User: Which surface of this bacterial toxin does the antibody Fv cover?

Target: MYRLSVEASTDLDSILDYSFINFGANVMIKYYKSLEKCFDILDDNPDLGIEVEHIRPDYLCLQHRSHLIFYKKIKVGILIVRLLHANMDVSRHFN

Starting Fv: VH: QVQLVQSGAEVKKPGASVKVSCKAFGYTSTSYNIHWVRQAPGQGLEWVGWINIGNGNTNYAQKFQGRVTMTRDTSISTAYMELSRLRSDDTAVYYCARGFSHFDVLDIWGQGTMVTVSS VL: DIQMTQSPSSVSASVGDRVTIACRASESVDDDLNWYQQRPGKAPQLLIYAADLLQSGVPSRFSGSGSGTDFTLTINSLQPEDFATYYCQQNYRDPYTFGGGTKLEIK

Co-folded model of the target and the binder:
């Protein structure tokens, strides 16, 4: 069972807002569903991502389409910590 | 005018390597994946993998793991695919294609690069 | 790997005809099914993505339908430029696999 952090929930809202404005509702809805399925797949297979120790010791990252999904393993499932566009400067979005 | 321009045809011997280039024009290349797809003469299409030009992340079909390397040079908006230990059944046209937006579908294709592997 | 099976492998039709091409996935690919057109000696071109979304610039006589394992490309009122080979492709799970193609020829 996956969870979204407050930051990841905000990231997701921004992604969906961008998708709606630039591509319309049908594209946005289909992309949202593809992200949710990706989160479910990561929850079932947490080691699909690569370790990103240079950012945080326990973080994993997987690229889904044009977005990077940052997550970590928790006691039951995974926590999605950030969703960043693949062209973003990752270091600026982690403290 | 958005386009992808590939390097010219190559003739190689078995055991050699080939490196094909794919230069992007008319859009911000760092925002998209570049996919590589090959087509043997008279055959269908086969996906090789992708590279994200911006961050360098790659994803290879398992069939090509250990033989394919995808790289990029962001300063010239160019992706590369290198295939090593060539054999005759690697003879194909190699296409690069832009993965468009959220769905990563192949909306812009290069003209193709014929790679012929023969002794 | 998810196998993509197209049928028929070839079809003869006349200008003005309606043609339907089928694509079946060996397991569910949800809506992650795309259609490409390839003319002889040319690179493929995107027609339909996400099962039923028409690519910009593609004529409305092309349409896609289906979800899960069974998908259809429909071409209404064939034009001379539509005689080509058509490929489906799933991009649900690695490796992204293509169907074997359907060659559409002039009758």
């Amino acid at each position: 069972m996956y969870r979204l952090s407050v930051e990841a929930s905000t990231d997701l809202d921004s992604i969906l807002d961008y998708s709606f404005i630039n591509f319309g509702a049908n594209v946005m809805i289909k992309y949202y569903k593809s992200l949710e399925k990706c989160f479910d797949i990561l929850d079932d297979n947490p080691d699909l991502g690569i370790e990103v120790e240079h950012i945080r010791p326990d973080y994993l990252c997987l690229q889904h389409r044009s977005h990077l999904i940052f997550y970590k393993k928790i006691k039951v499932g995974i926590l999605i910590v950030r969703l960043l566009h693949a062209n973003m400067d990752v270091s600026r979005h982690f403290n | 005018q958005v386009q992808l321009v590939q390097s010219g045809a190559e003739v190689k011997k078995p055991g050699a390597s080939v490196k094909v280039s794919c230069k992007a024009f008319g859009y911000t290349s760092t925002s998209y994946n570049i996919h590589w797809v090959r087509q043997a003469p008279g055959q269908g299409l086969e996906w090789v993998g992708w590279i994200n030009i911006g961050n360098g992340n790659t994803n290879y079909a398992q069939k090509f793991q250990g033989r394919v390397t995808m790289t990029r040079d962001t300063s010239i908006s160019t992706a590369y695919m290198e295939l090593s230990r060539l054999r005759s059944d690697d003879t194909a046209v190699y296409y690069c294609a832009r993965g468009f937006s959220h769905f990563d579908v192949l909306d812009i294709w290069g003209q193709g690069t014929m790679v012929t592997v023969s002794s | 790997d998810i196998q993509m099976t197209q049928s028929p492998s070839s079809v003869s039709a006349s200008v003005g005809d309606r043609v339907t091409i089928a694509c079946r996935a060996s397991e569910s690919v949800d809506d992650d099914l795309n259609w490409y057109q390839q003319r002889p000696g040319k690179a493929p071109q995107l027609l339909i993505y996400a099962a039923d979304l028409l690519q910009s610039g593609v004529p409305s006589r092309f349409s896609g339908s289906g979800s899960g394992t069974d998908f259809t490309l429909t071409i209404n009122s064939l034009q001379p430029e539509d005689f080509a080979t058509y490929y489906c492709q799933q991009n649900y799970r690695d490796p992204y696999t293509f169907g074997g193609g359907t060659k559409l020829e002039i009758k």

Expert: It covers a helical face bearing Phe23, Val27, Lys30, Tyr31 and Lys37, plus neighboring strands and loops bearing Gln63, Arg65 and Asn87. All structures and binding effects here are computed estimates, untested by experiment. Binder residues are marked HC (heavy chain) or LC (light chain), unmarked residues are the target's, and numbering is sequential along each chain.

User: What happens to binding with HC phenylalanine 100 to tyrosine?

Expert: It likely stays put. Either ring rests against Phe23, and the added hydroxyl finds no partner. The starting design remains the running best.

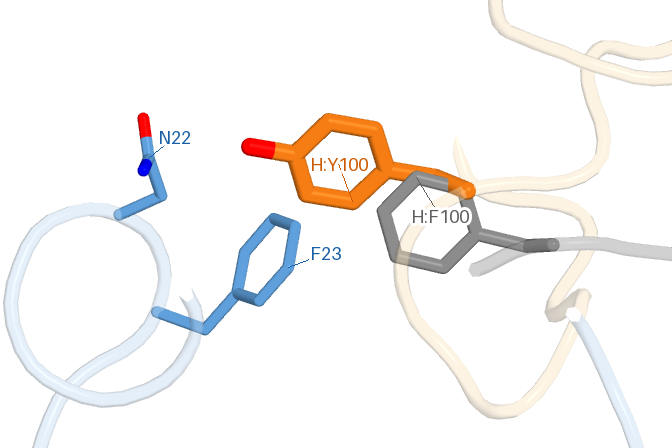
HC phenylalanine 100 to tyrosine near Asn22 and Phe23, with the old side chain gray, the new one orange and target residues blue. Dashes in these pictures mark polar contacts in a single prediction; the description keeps to bonds found in a majority of the models.

User: Does HC phenylalanine 103 to glycine disrupt association?

Expert: Yes, association is predicted to weaken. The ring lies against Val27, Lys30 and Tyr31, and glycine probably leaves that patch uncovered, though the variant has no reliable modeled placement.

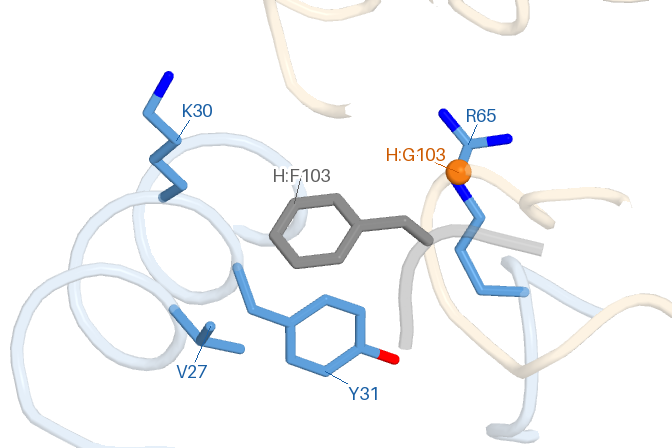
HC phenylalanine 103 to glycine, overlaid on the earlier pose beside Val27, Lys30, Tyr31 and Arg65.

User: With LC aspartate 30 to tryptophan, is the binder less sticky?

Expert: Yes, likely less sticky. Aspartate forms a salt bridge with Lys37, which a neutral ring cannot replace. Where the tryptophan would sit is uncertain.

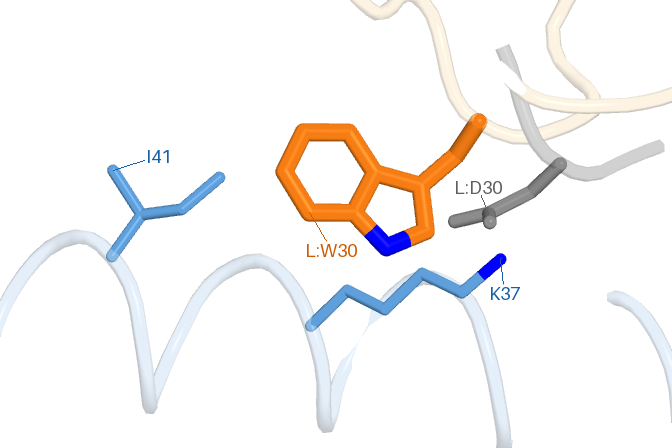
LC aspartate 30 to tryptophan near Lys37 and Ile41.

User: What happens to binding with LC asparagine 91 to tryptophan?

Expert: It likely goes down. The backbone of LC Asn91 hydrogen-bonds to Arg65. A bulky ring may disturb that arrangement, but the variant's structure is too uncertain to tell.

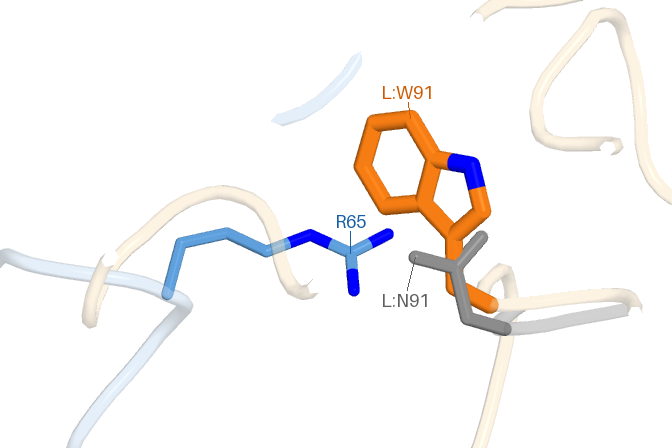
LC asparagine 91 to tryptophan, overlaid on the earlier pose beside Arg65.

User: Does HC phenylalanine 103 to leucine, together with LC tyrosine 92 to aspartate, disrupt association?

Expert: No, predicted association improves, making this the running best. In CDR-H3, leucine still covers Val27, Lys30 and Tyr31. In CDR-L3, aspartate forms a salt bridge with Lys37, where tyrosine has no consistent contact. LC Asp52 loses its bridge to Lys30. This variant alone cannot divide the credit between the mutations.

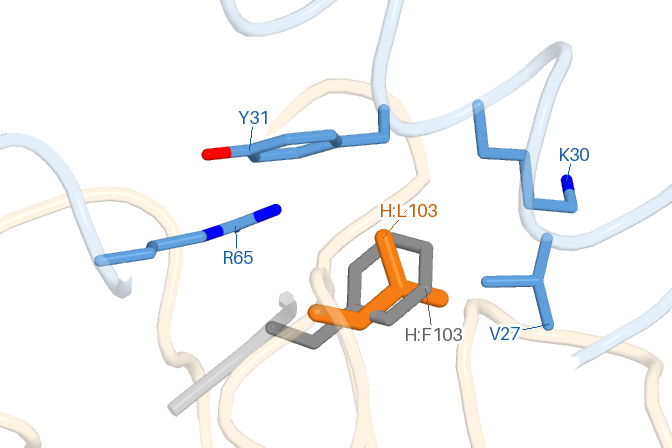
HC phenylalanine 103 to leucine beside Val27, Lys30, Tyr31 and Arg65.

User: On this new background, does LC asparagine 91 to tryptophan make the binder less sticky?

Expert: Yes, it is predicted to be far less sticky. Again no dependable structure emerges. The repeated loss suggests that the site of the backbone bond to Arg65 cannot accommodate so large a ring.

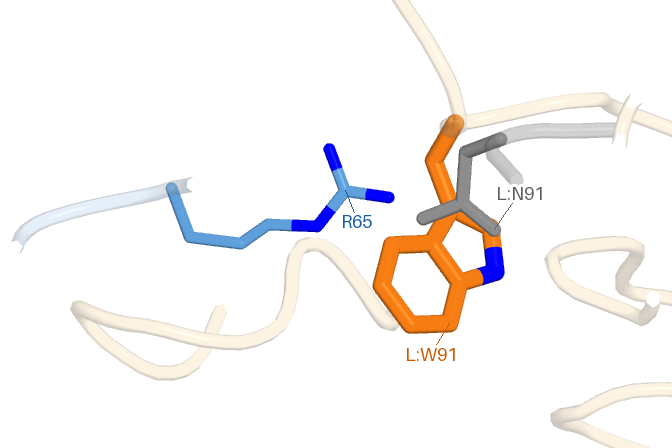
LC asparagine 91 to tryptophan beside Arg65.

User: What happens to binding on reverting HC leucine 103 to phenylalanine?

Expert: It likely goes down. The ring touches the same residues, but HC Ser101 loses contact with Phe23, and HC His102 with His67. Because LC Asp92 stays, this isolates a benefit from leucine, whose smaller side chain may let the loop settle better.

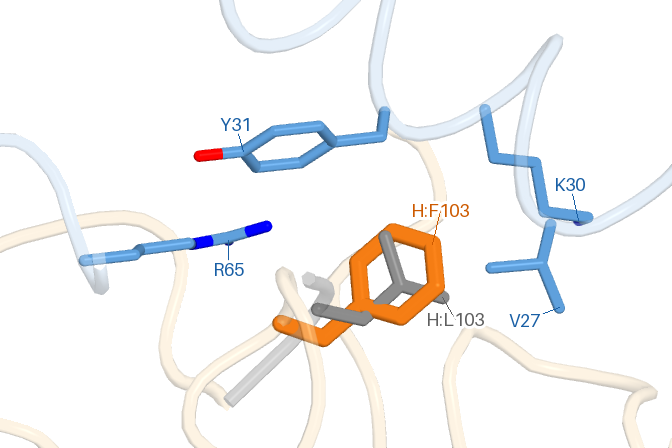
HC leucine 103 to phenylalanine beside Val27, Lys30, Tyr31 and Arg65.

User: Does HC serine 101 to aspartate disrupt association?

Expert: No, association is expected to strengthen, and this becomes the running best. Aspartate keeps the Phe23 contact and adds hydrogen bonds to Ser66 and His85, probably because its carboxylate reaches farther than serine's hydroxyl. The HC His102 backbone also bonds to Ser66, and HC Asn33 to the Arg65 backbone.

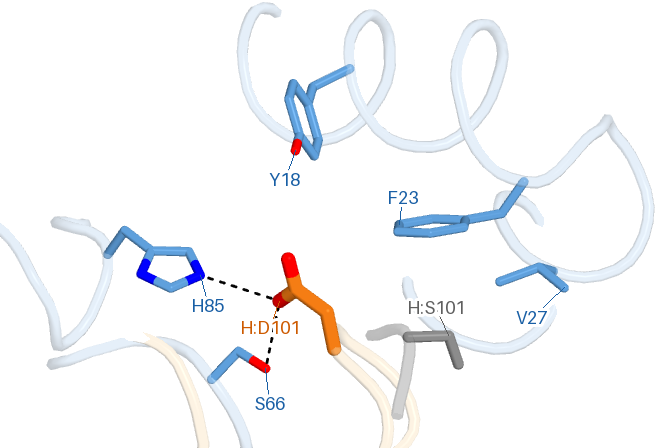
HC serine 101 to aspartate among Tyr18, Phe23, Val27, Ser66 and His85.

User: With HC threonine 30 to asparagine, is the binder less sticky?

Expert: Yes, likely less sticky. Both residues only graze Asn87, so the cost may be indirect: neighboring HC Ser31 loses its hydrogen bond to Asn87.

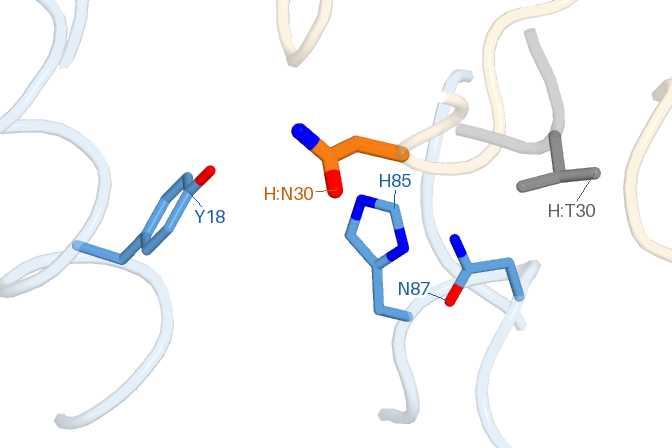
HC threonine 30 to asparagine near Tyr18, His85 and Asn87, with the old binder overlaid on the new pose.

User: What happens to binding with HC threonine 30 to tyrosine plus LC aspartate 92 to glutamate?

Expert: It likely goes down. Glutamate keeps the Lys37 salt bridge, while tyrosine finds no lasting contact. Hydrogen bonds from HC Ser31 to Asn87 and HC Asn33 to Arg65 disappear. That hints at a disturbed CDR-H1, though either mutation could be responsible.

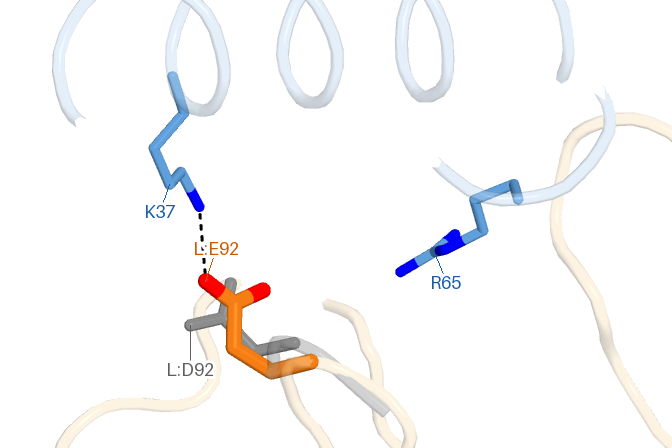
LC aspartate 92 to glutamate near Lys37 and Arg65.

User: Does HC asparagine 57 to glutamine disrupt association?

Expert: Yes, severe disruption is predicted. This CDR-H2 asparagine hydrogen-bonds to Gln63, whereas glutamine merely brushes Cys61, Gln63 and Leu68. The amide is the same, so the extra methylene probably puts it out of register.

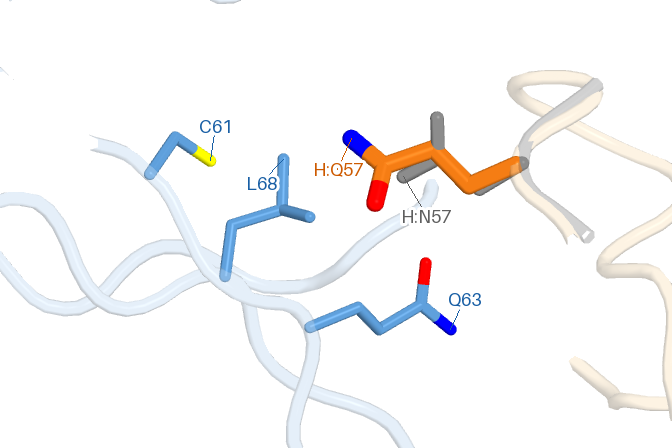
HC asparagine 57 to glutamine beside Cys61, Gln63 and Leu68.

User: With HC phenylalanine 100 to glutamine, is the binder less sticky?

Expert: No, it is predicted to be far stickier, and becomes the running best. The ring's packing against Phe23 gives way to a faint touch on Ser66. These contacts do not explain the gain.

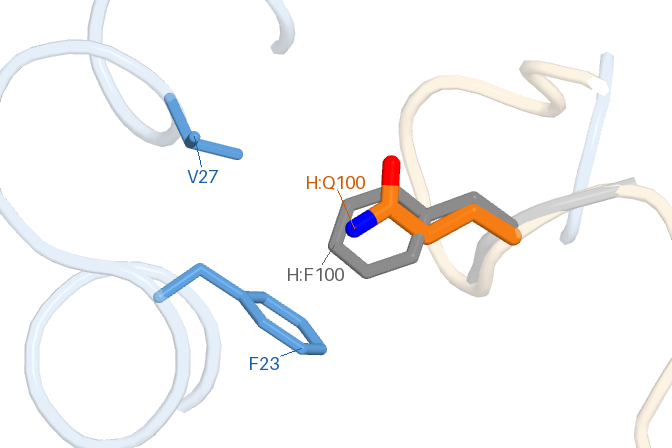
HC phenylalanine 100 to glutamine near Phe23 and Val27.

User: What happens to binding with LC aspartate 52 to serine?

Expert: It likely goes down. Aspartate only skims Lys30 here, and serine has no stable contact. Lys30 gains a salt bridge with LC Asp32 but loses its bond to the LC Ala50 backbone and its packing with LC Leu53. The charge on LC Asp52 may help position the lysine.

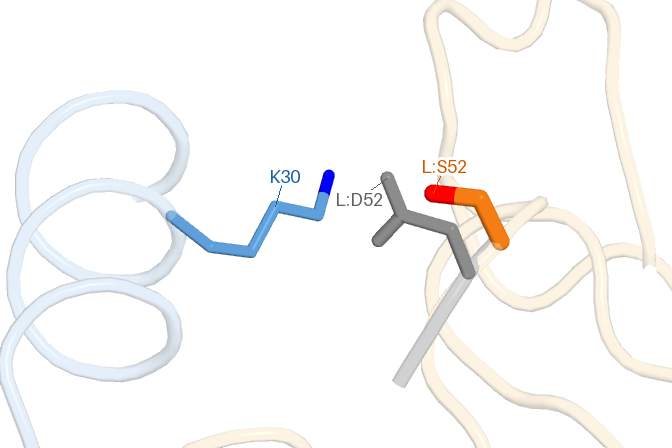
LC aspartate 52 to serine near Lys30.

User: Does HC asparagine 57 to histidine, with HC aspartate 104 to glutamine, disrupt association?

Expert: Yes, predicted association falls sharply. Histidine loses the hydrogen bond to Gln63. Glutamine stays against Arg65 and adds a bond to Ser66, but removes a negative charge beside that arginine. Either mutation could contribute.

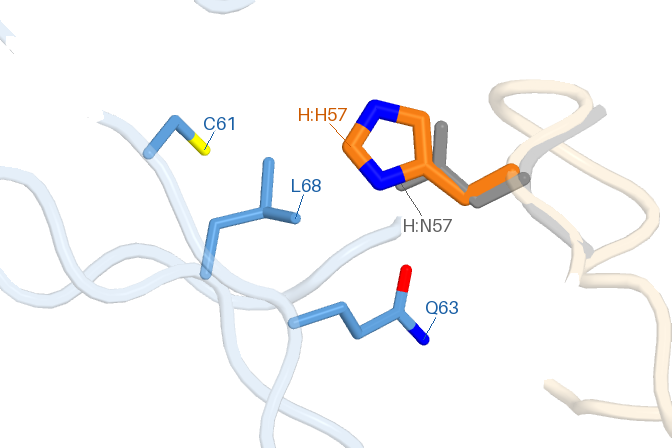
HC asparagine 57 to histidine beside Cys61, Gln63 and Leu68.

User: With LC aspartate 31 to arginine, is the binder less sticky?

Expert: Yes, likely less sticky. A salt bridge with Lys30 is replaced by a positive side chain pressed against that positive lysine, so repulsion is the probable cause.

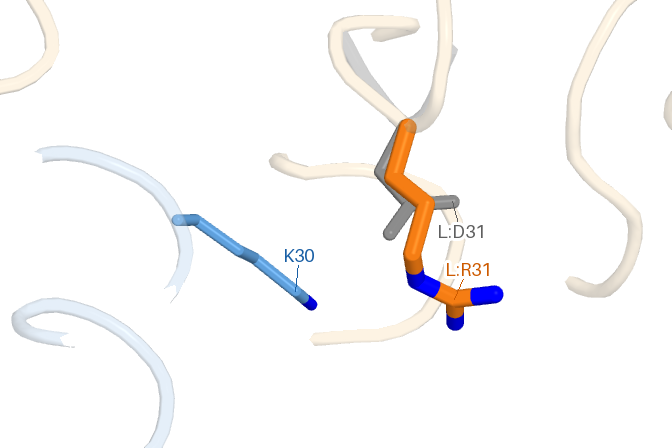
LC aspartate 31 to arginine beside Lys30.

User: What happens to binding on reverting HC aspartate 101 to serine?

Expert: It likely goes far down. Serine still touches Phe23, but the bonds to Ser66 and His85 vanish, as does the HC His102 backbone bond to Ser66. This supports the idea that aspartate's value lies in that polar network.

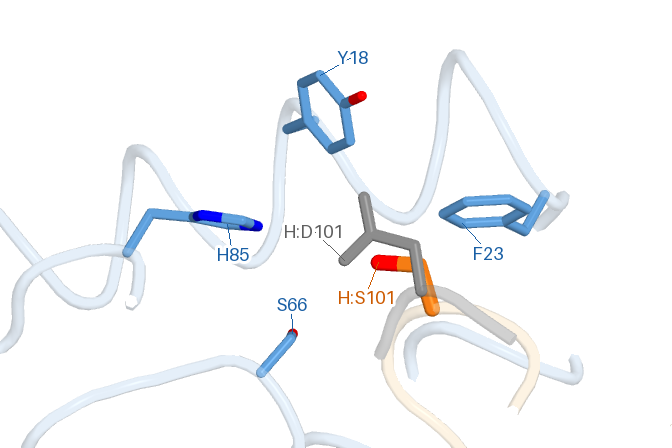
HC aspartate 101 to serine among Tyr18, Phe23, Ser66 and His85.

User: Does HC asparagine 57 to glutamine, with HC histidine 102 to tyrosine, disrupt association?

Expert: Yes, association is expected to be much weaker. Tyrosine keeps histidine's packing, adds Ile15 and Tyr18, and trades a hydrogen bond to Ser19 for one to the Ile15 backbone. Glutamine again loses the Gln63 bond. Since that mutation is very costly alone, tyrosine's own effect is unclear.

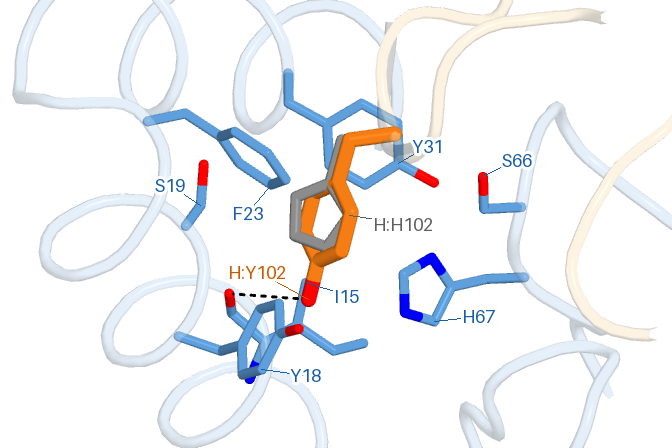
HC histidine 102 to tyrosine among Ile15, Tyr18, Ser19, Phe23, Tyr31 and His67.

User: With HC asparagine 33 to histidine and LC aspartate 30 to asparagine, is the binder less sticky?

Expert: Yes, likely far less sticky. Histidine gives up hydrogen bonds to Gln63 and the Arg65 backbone, while HC Trp50 loses its packing with Gln63, and HC Asn55 its bond there. Neutral LC Asn30 forfeits the Lys37 salt bridge. The two effects cannot be separated.

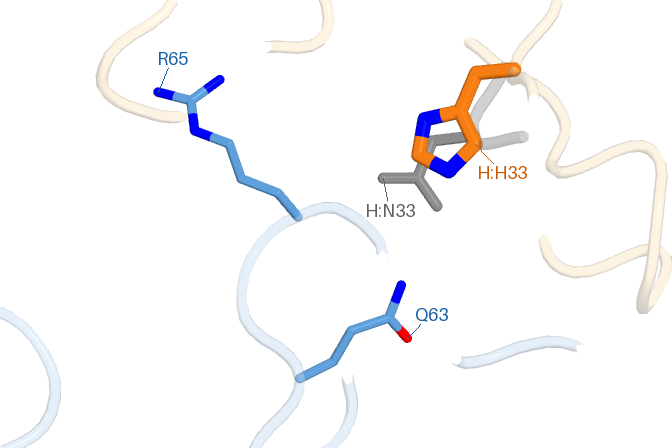
HC asparagine 33 to histidine beside Gln63 and Arg65.

User: Which design is best overall?

Expert: The one carrying HC phenylalanine 100 to glutamine, HC serine 101 to aspartate, HC phenylalanine 103 to leucine and LC tyrosine 92 to aspartate. It is predicted to bind far better than the start, with a confidently modeled interface.

Final Fv: VH: QVQLVQSGAEVKKPGASVKVSCKAFGYTSTSYNIHWVRQAPGQGLEWVGWINIGNGNTNYAQKFQGRVTMTRDTSISTAYMELSRLRSDDTAVYYCARGQDHLDVLDIWGQGTMVTVSS VL: DIQMTQSPSSVSASVGDRVTIACRASESVDDDLNWYQQRPGKAPQLLIYAADLLQSGVPSRFSGSGSGTDFTLTINSLQPEDFATYYCQQNDRDPYTFGGGTKLEIK

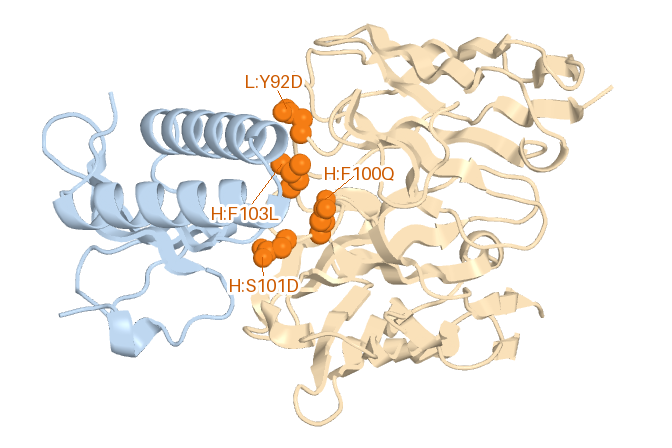
The whole final complex, with the target pale blue, the binder pale orange and side chains that differ from the start as orange spheres.

User: What does this target want from a binder?

Expert: In CDR-H3, the predictions favor glutamine over an aromatic ring at HC 100, aspartate at HC 101 to reach Ser66 and His85, and a medium-sized hydrophobic leucine at HC 103 against Val27, Lys30 and Tyr31. Between them, HC His102 sits against Ser19, Phe23, Tyr31 and His67.

They also favor an acidic light chain facing the target's positive charges: LC Asp30 and LC Asp92 at Lys37, LC Asp31 and LC Asp52 near Lys30, and LC Asp32 at Arg65. Around Gln63 they favor short amides, most clearly HC Asn57 and possibly HC Asn33.

They argue against lengthening HC 57, using glycine at HC 103, putting tryptophan at LC 91, replacing HC Thr30, and removing or reversing the negative charges near the target's lysines.